# Nanobody substitutions against a Planctomycetota nucleotidyltransferase family protein

The target was a nucleotidyltransferase family protein from Planctomycetota, possibly a single domain of it.

Target sequence: MVTLNDVRSRRDKILEIAARHGASRVRIFGSVSRGTDTPSSDIDLLVYMAPDRSLLDRIALIRDLEDLLHSSVDVVNERALHPEIRDEVLAEAVEL

The binder was a nanobody (VHH) of 112 residues, numbered sequentially rather than by an antibody scheme.

Starting sequence: EVQLVESGGGLVQAGGSLRLSCVASGIPVSSMFAAWYRQPPGNERDWVATIMKTFIRYADSVKGRFTVSRDNAKNTLYLQMNSLEPEDTATYYCWDIKREIWGQGTLVTVSS

Co-folded model of the target and the binder:
């Protein structure tokens, strides 16, 4: 089981991996951010992908984070969210 | 491999209803962050609705008429469209937000 504190204990490495793939403003949201996670829950991260990065960069980011955290990781690009729901997700999300 | 397949489109009179389906394969719909978009003929894709784990949001133009839901047993997302208007004529797409994958689309034509 992965908790918010577990993810945060790896903050520096997560941010290093994120930066390598052009991702910044890394936040946690979903069930982990609210403390309602289960053993099978994905770790949901919200990031800002630099405009010159592609879907392949995000896929590589996910793979590297899953290798680091030994858990299923989903990465949502802020720019893939419609503006109105982006505000809702940001309100729920917590910084590393 | 993740795939999304929309169905349920067709011709309907103004004031009528349709339910669109988006069958997901390769991922459980219960864990999916999804959106419905529509593309009117000759126009860009417009946002219709988004369903996340903790909330659902609708575009103002469809609020109160359209409802999004999940059916985990069938691994399907639904878009229930009521009180249809000619302006709702479009190809409707489901979109996997996390994976940025589109379905093929299903055409809805609303006649006056």
């Amino acid at each position: 089981m992965v908790t918010l504190n577990d993810v945060r204990s790896r903050r520096d490495k997560i941010l290093e991996i994120a930066a390598r793939h052009g991702a910044s403003r890394v936040r946690i949201f979903g069930s982990v951010s609210r403390g309602t996670d289960t053993p099978s829950s994905d770790i949901d991260l919200l990031v800002y992908m630099a405009p010159d990065r592609s879907l392949l960069d995000r896929i590589a980011l996910i793979r590297d984070l899953e290798d680091l955290l030994h858990s299923s990781v989903d990465v949502v690009n802020e720019r893939a969210l419609h503006p109105e729901i982006r505000d809702e997700v940001l309100a729920e999300a917590v910084e590393l | 491999e993740v795939q999304l397949v929309e169905s349920g489109g067709g011709l309907v009179q103004a004031g009528g209803s349709l339910r669109l389906s988006c069958v997901a394969s390769g991922i459980p719909v219960s864990s999916m962050f999804a959106a419905w978009y529509r593309q009117p003929p000759g126009n860009e894709r417009d946002w219709v609705a988004t369903i996340m784990k903790t909330f659902i949001r609708y575009a103002d133009s469809v609020k109160g008429r359209f409802t999004v839901s999940r059916d985990n047993a069938k691994n399907t997302l639904y878009l229930q469209m009521n009180s249809l208007e000619p302006e709702d004529t479009a190809t409707y797409y489901c979109w996997d937000i996390k994976r940025e994958i589109w379905g093929q689309g299903t055409l809805v034509t609303v006649s006056s």

The target's site combined strands carrying Phe29, Asp44, Asp74 and Val76 with helices and loops carrying Arg58, Ala80, Leu81, Ile85, Glu88 and Glu92. All structures and binding effects here were computed and would need experiments to confirm them. Each step modified the template, meaning the best design up to that point.

## 1. E100D

E100D seemed, in the prediction, to diminish affinity sharply. The binder's Glu100, in CDR3, had packed against target Arg58 and Ala80 and formed a salt bridge with Arg58. Aspartate keeps the charge but is shorter, so lost reach may have mattered, although no reliable pose emerged to show it. The template was kept.

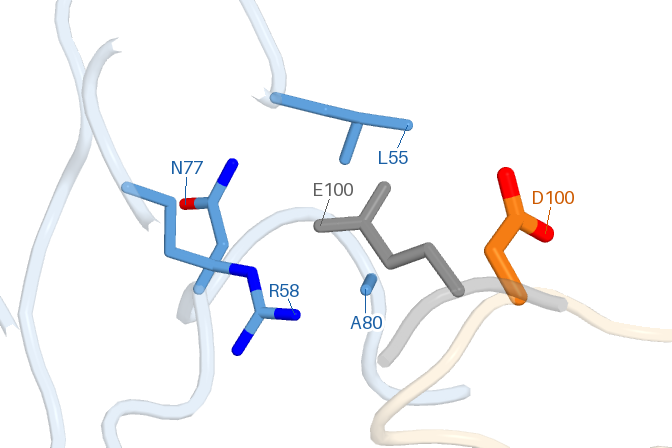
E100D, with the old side chain gray, the new one orange and target residues, including Arg58 and Ala80, blue. Throughout, dashed lines are the polar contacts of just the one model drawn; the discussion ignores those that don't recur across predictions.

## 2. S31D/I97Y/R99K

Compared with the template, S31D/I97Y/R99K produced roughly equivalent predicted binding. Binder position 31, in CDR1, had no stable contact before or after. In CDR3, Tyr97 extended isoleucine's contact with target Leu81 to Ala80 and Ile85, while Lys99, still positive, kept arginine's salt bridge to Asp74 and backbone hydrogen bond to Arg58. The added packing brought no net benefit, and the template stood.

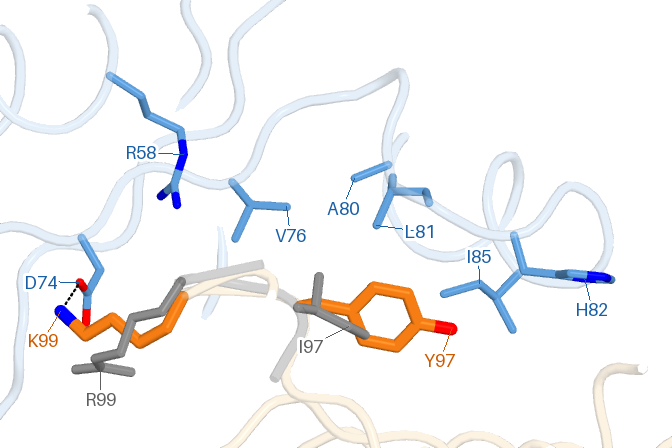
I97Y and R99K near target Arg58, Asp74, Ala80, Leu81 and Ile85.

## 3. R57N

For R57N against the template, the computed verdict was much worse. The binder's Arg57, in CDR2, had lain against target Ile85 and paired with Glu88. Short, neutral asparagine cannot form that salt bridge, which may explain why the variant could not be placed with confidence. Arg57 stayed.

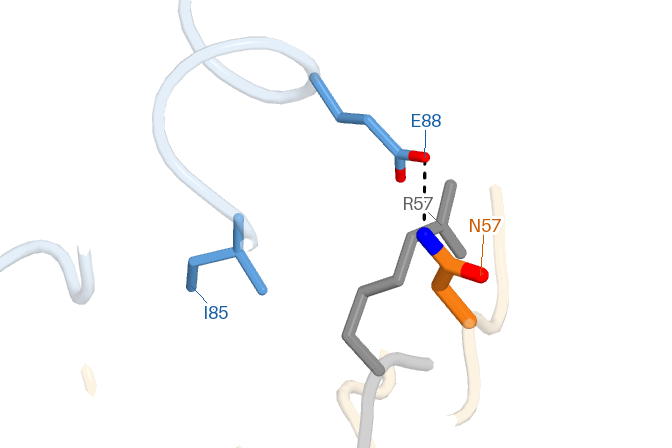
R57N beside target Ile85 and Glu88.

## 4. F55M/I97H

Once F55M/I97H was made, the binder was predicted to grip about as tightly as the template. In CDR2, Met55 kept phenylalanine's packing on target Ile85 and Glu88 and also reached Val89, suggesting that a flexible hydrophobic chain could serve there. His97 touched target Val76 instead of Leu81. Neither substitution was adopted.

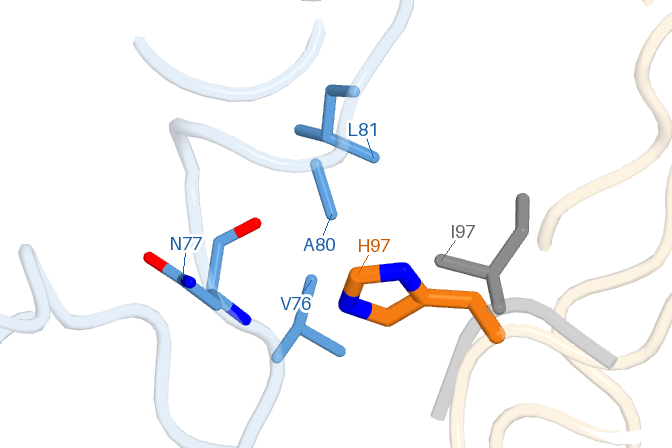
I97H near target Val76, Ala80 and Leu81.

## 5. K98Y

The K98Y variant was expected to bind less avidly than the template. The binder's Lys98, in CDR3, had formed salt bridges with target Asp44 and Asp74 and a backbone hydrogen bond with Arg58. An uncharged ring probably suited this acidic pair poorly, and no dependable pose was found. Lys98 was retained.

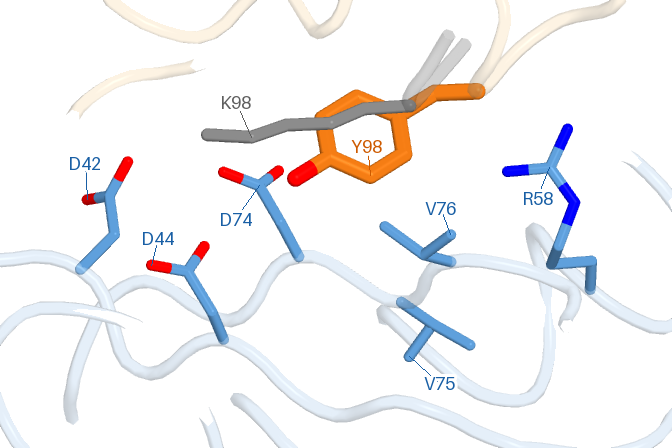
K98Y near target Asp44, Arg58 and Asp74.

## 6. M52K/W95Y/E100F

The binder bearing M52K/W95Y/E100F fell far short of the template in the prediction. Its Met52, in CDR2, had grazed target Phe29 and Val89, and Trp95, in CDR3, had grazed Ala80. Placing a charge near hydrophobic residues or removing the acid opposite target Arg58 could each have hurt. The pose was uncertain and no single cause could be isolated. All were discarded.

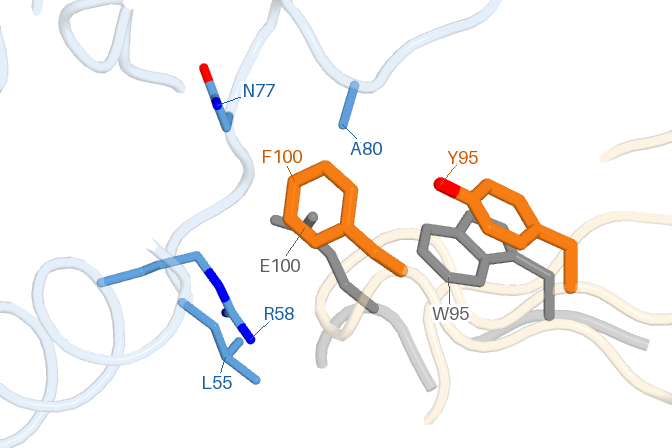
E100F and W95Y near target Arg58 and Ala80.

## 7. T54V/I97L

T54V/I97L seemed to enhance modelled affinity. In CDR2, Val54 gave up threonine's hydrogen bond to target Glu92 and made no lasting contact, while Leu97 only brushed Ala80 and Leu81. Elsewhere, binder Met52 gained packing on target Leu81, and binder Phe55 on target Phe29. Better seating of CDR2 may have outweighed the lost bond, though neither substitution could be credited alone. This became the template.

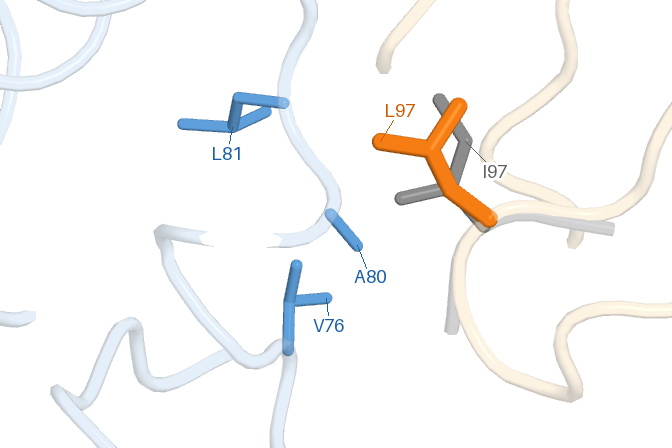
I97L near target Val76, Ala80 and Leu81.

## 8. W95F

W95F produced tighter predicted binding than the template. The binder's old and new rings both made only glancing contact with target Ala80, so the contacts did not explain the gain. Phe95 was carried forward.

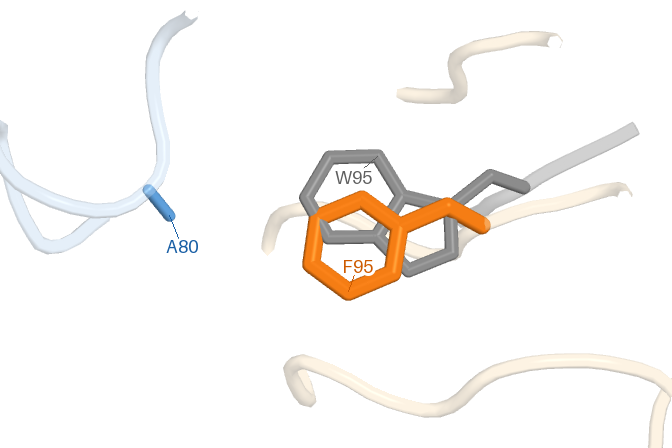
W95F beside target Ala80.

## 9. K53G/F95W

For K53G/F95W against the template, the computed result was about even. Gly53, in CDR2, lost lysine's salt bridge to target Asp44, and the restored Trp95 packed on Ala80. Since tryptophan had just fared worse than phenylalanine, glycine may have compensated, and the salt bridge appeared dispensable. The template was unchanged.

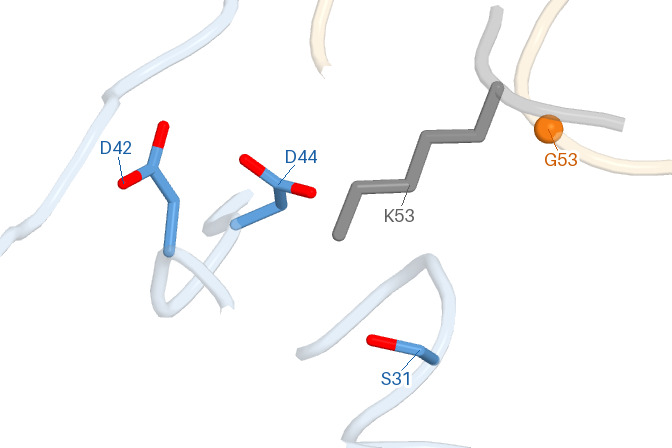
K53G near target Ser31, Asp42 and Asp44.

## 10. F55Y/K98R

With F55Y/K98R, the binder was predicted to grip far more loosely than the template. Its Phe55 had by then been nestled against target Phe29, Ile85, Glu88, Val89 and Glu92, while Lys98 bridged Asp44 and Asp74 and lay on Val76. An added hydroxyl or a bulkier positive group may have fitted badly, but no trustworthy pose resulted. Both were dropped.

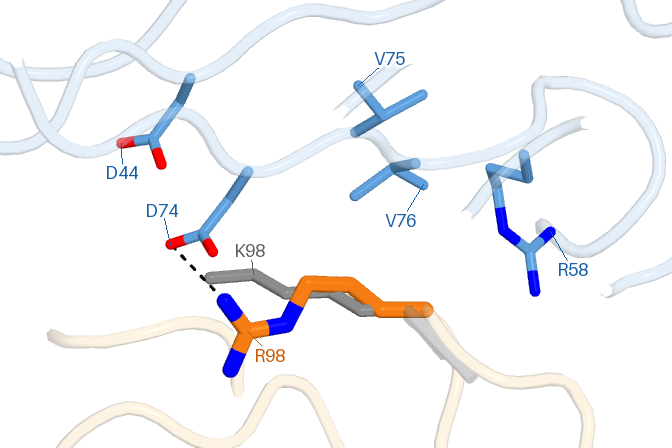
K98R near target Asp44, Asp74 and Val76.

## 11. L97F

The L97F variant was expected to bind much less avidly than the template. Phe97 packed on target Ala80 and Leu81, which leucine had only brushed. However, binder Tyr37 lost target His82, binder Met52 lost Val89, and binder Asp60 came near the like-charged Glu84. The ring may have shifted the binder, although tyrosine had been tolerated here in the different background of step 2. Leu97 stayed.

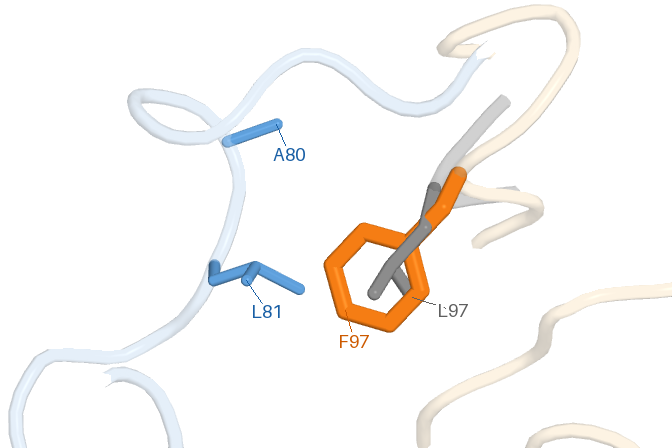
L97F beside target Ala80 and Leu81.

## 12. F55N/K98N

The binder bearing F55N/K98N underperformed the template by a wide predicted margin and had no well-defined pose. Small, neutral asparagines replaced both the ring against target Phe29 and Ile85 and the charge between target Asp44 and Asp74. Either loss could have been responsible, and the pair was rejected.

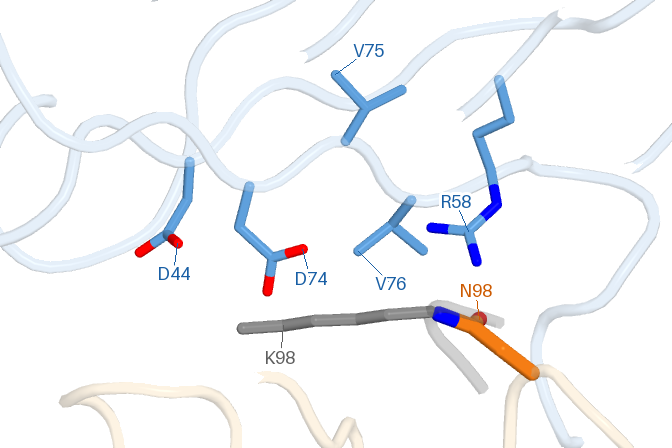
K98N near target Asp44, Asp74 and Val76.

## 13. F55E

F55E seemed to diminish computed affinity greatly, leaving no credible pose. Replacing the binder's ring with glutamate would put a negative charge near target Glu88 and Glu92 and strip cover from Phe29, Ile85 and Val89. Repulsion and lost hydrophobic packing were both plausible causes. Phe55 remained.

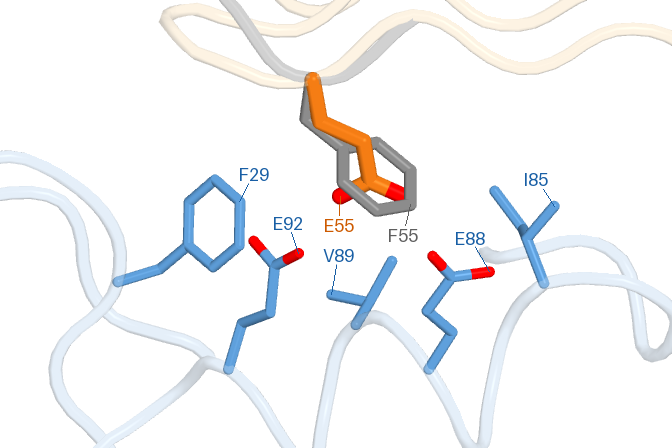
F55E, laid onto the earlier design's pose, near target Phe29, Ile85, Glu88, Val89 and Glu92.

## 14. T50A/F55Y

Compared with the template, T50A/F55Y produced far looser predicted binding, and its placement was uncertain. Alanine shortened the binder's Thr50, a CDR2 residue that had rested on target Ile85. Tyr55 had also featured in step 10, hinting that its hydroxyl was unwelcome in that largely hydrophobic patch, but it was never tested alone. The template stood.

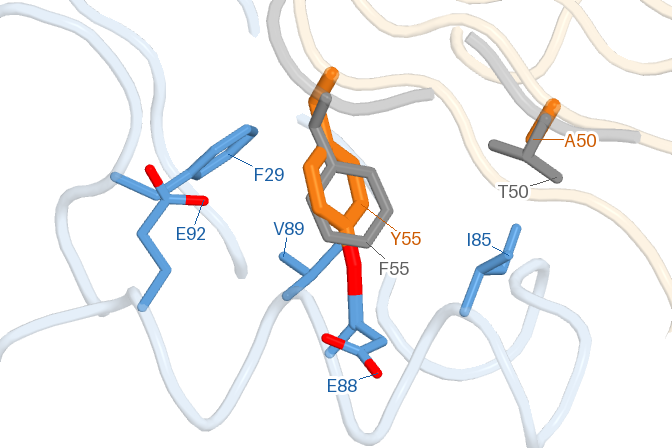
F55Y and T50A near target Phe29, Ile85 and Glu88.

## 15. F33N/R99L/E100D

For F33N/R99L/E100D against the template, the computed verdict was much worse. In CDR1, Asn33 traded phenylalanine's packing on target Phe29, Asp44 and Val76 for a hydrogen bond to Asp74. Leu99 packed on target Leu55, which arginine had only skimmed. Asp100 still paired with Arg58 but lost Ala80, so the shorter acid could evidently form that bridge.

Other contacts shifted too: binder Lys53 gained a salt bridge to target Asp74, while binder Lys98 lost its bridge to Asp44. The new contacts apparently did not repay the losses, and none of these substitutions was kept.

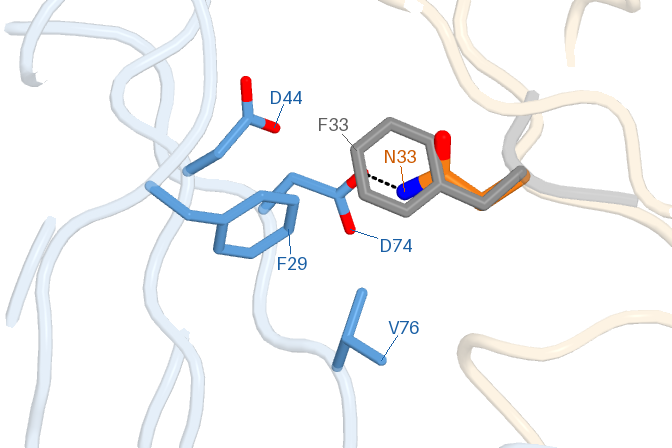
F33N near target Phe29, Asp44, Asp74 and Val76.

## 16. F33W/K53G/L97I

Once F33W/K53G/L97I was made, the binder was predicted to grip more tightly than the template. Trp33 kept phenylalanine's contacts and also reached target Leu46. Gly53 again gave up the bridge to Asp44, and the restored Ile97 packed on Ala80, while binder Glu100 lost its bridge to Arg58. Fuller coverage of the target's strands by the larger ring was a plausible, though unisolated, source of the gain. All were adopted.

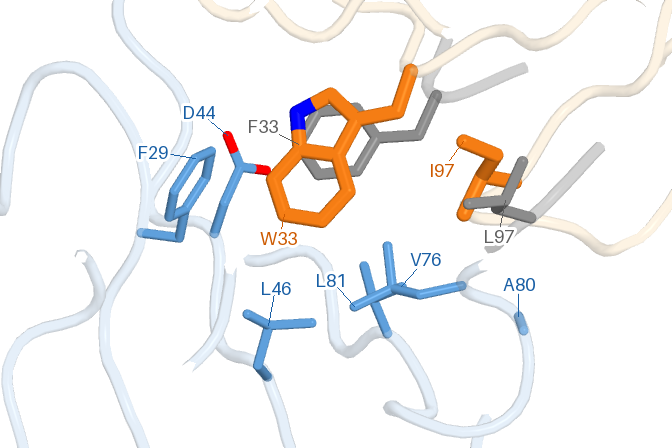
F33W and L97I near target Phe29, Leu46, Val76 and Ala80.

## What the predictions favored

The best design came from step 16 and differed from the start by F33W/K53G/T54V/W95F. It was predicted to bind far better than the starting design, with a confidently modelled interface.

Final sequence: EVQLVESGGGLVQAGGSLRLSCVASGIPVSSMWAAWYRQPPGNERDWVATIMGVFIRYADSVKGRFTVSRDNAKNTLYLQMNSLEPEDTATYYCFDIKREIWGQGTLVTVSS

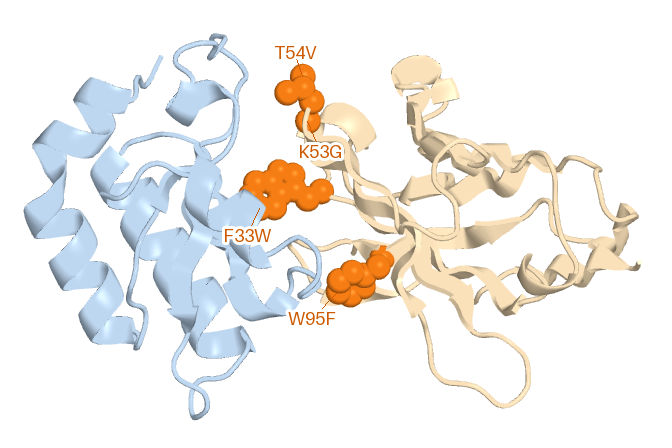
The final complex, with the target pale blue, the binder pale orange and side chains that differ from the start as orange spheres.

The predictions favored hydrophobic cover for this target: a large aromatic at binder position 33 over target Phe29, Leu46 and Val76, and phenylalanine, or possibly methionine, at 55 against Ile85 and Val89. Binder Thr50 and Met52, with framework Tyr37 and Trp47, extended that packing across target Leu81, His82 and Ile85. Phenylalanine was preferred to tryptophan at 95, and isoleucine or leucine suited 97.

Among charged binder residues, the predictions favored Lys98 between target Asp44 and Asp74, Arg57 facing Glu88 and Glu92, and glutamate at 100, although its bridge to Arg58 was not essential. Arg99 also paired with Asp74, whereas the polar contacts of Lys53 and Thr54 proved expendable.

Changes to avoid, by these predictions, included replacing binder Arg57 or Lys98, shortening Glu100, introducing Phe97, and placing acidic or polar side chains at 55 or asparagine at 33, though several of these were tested only in combination.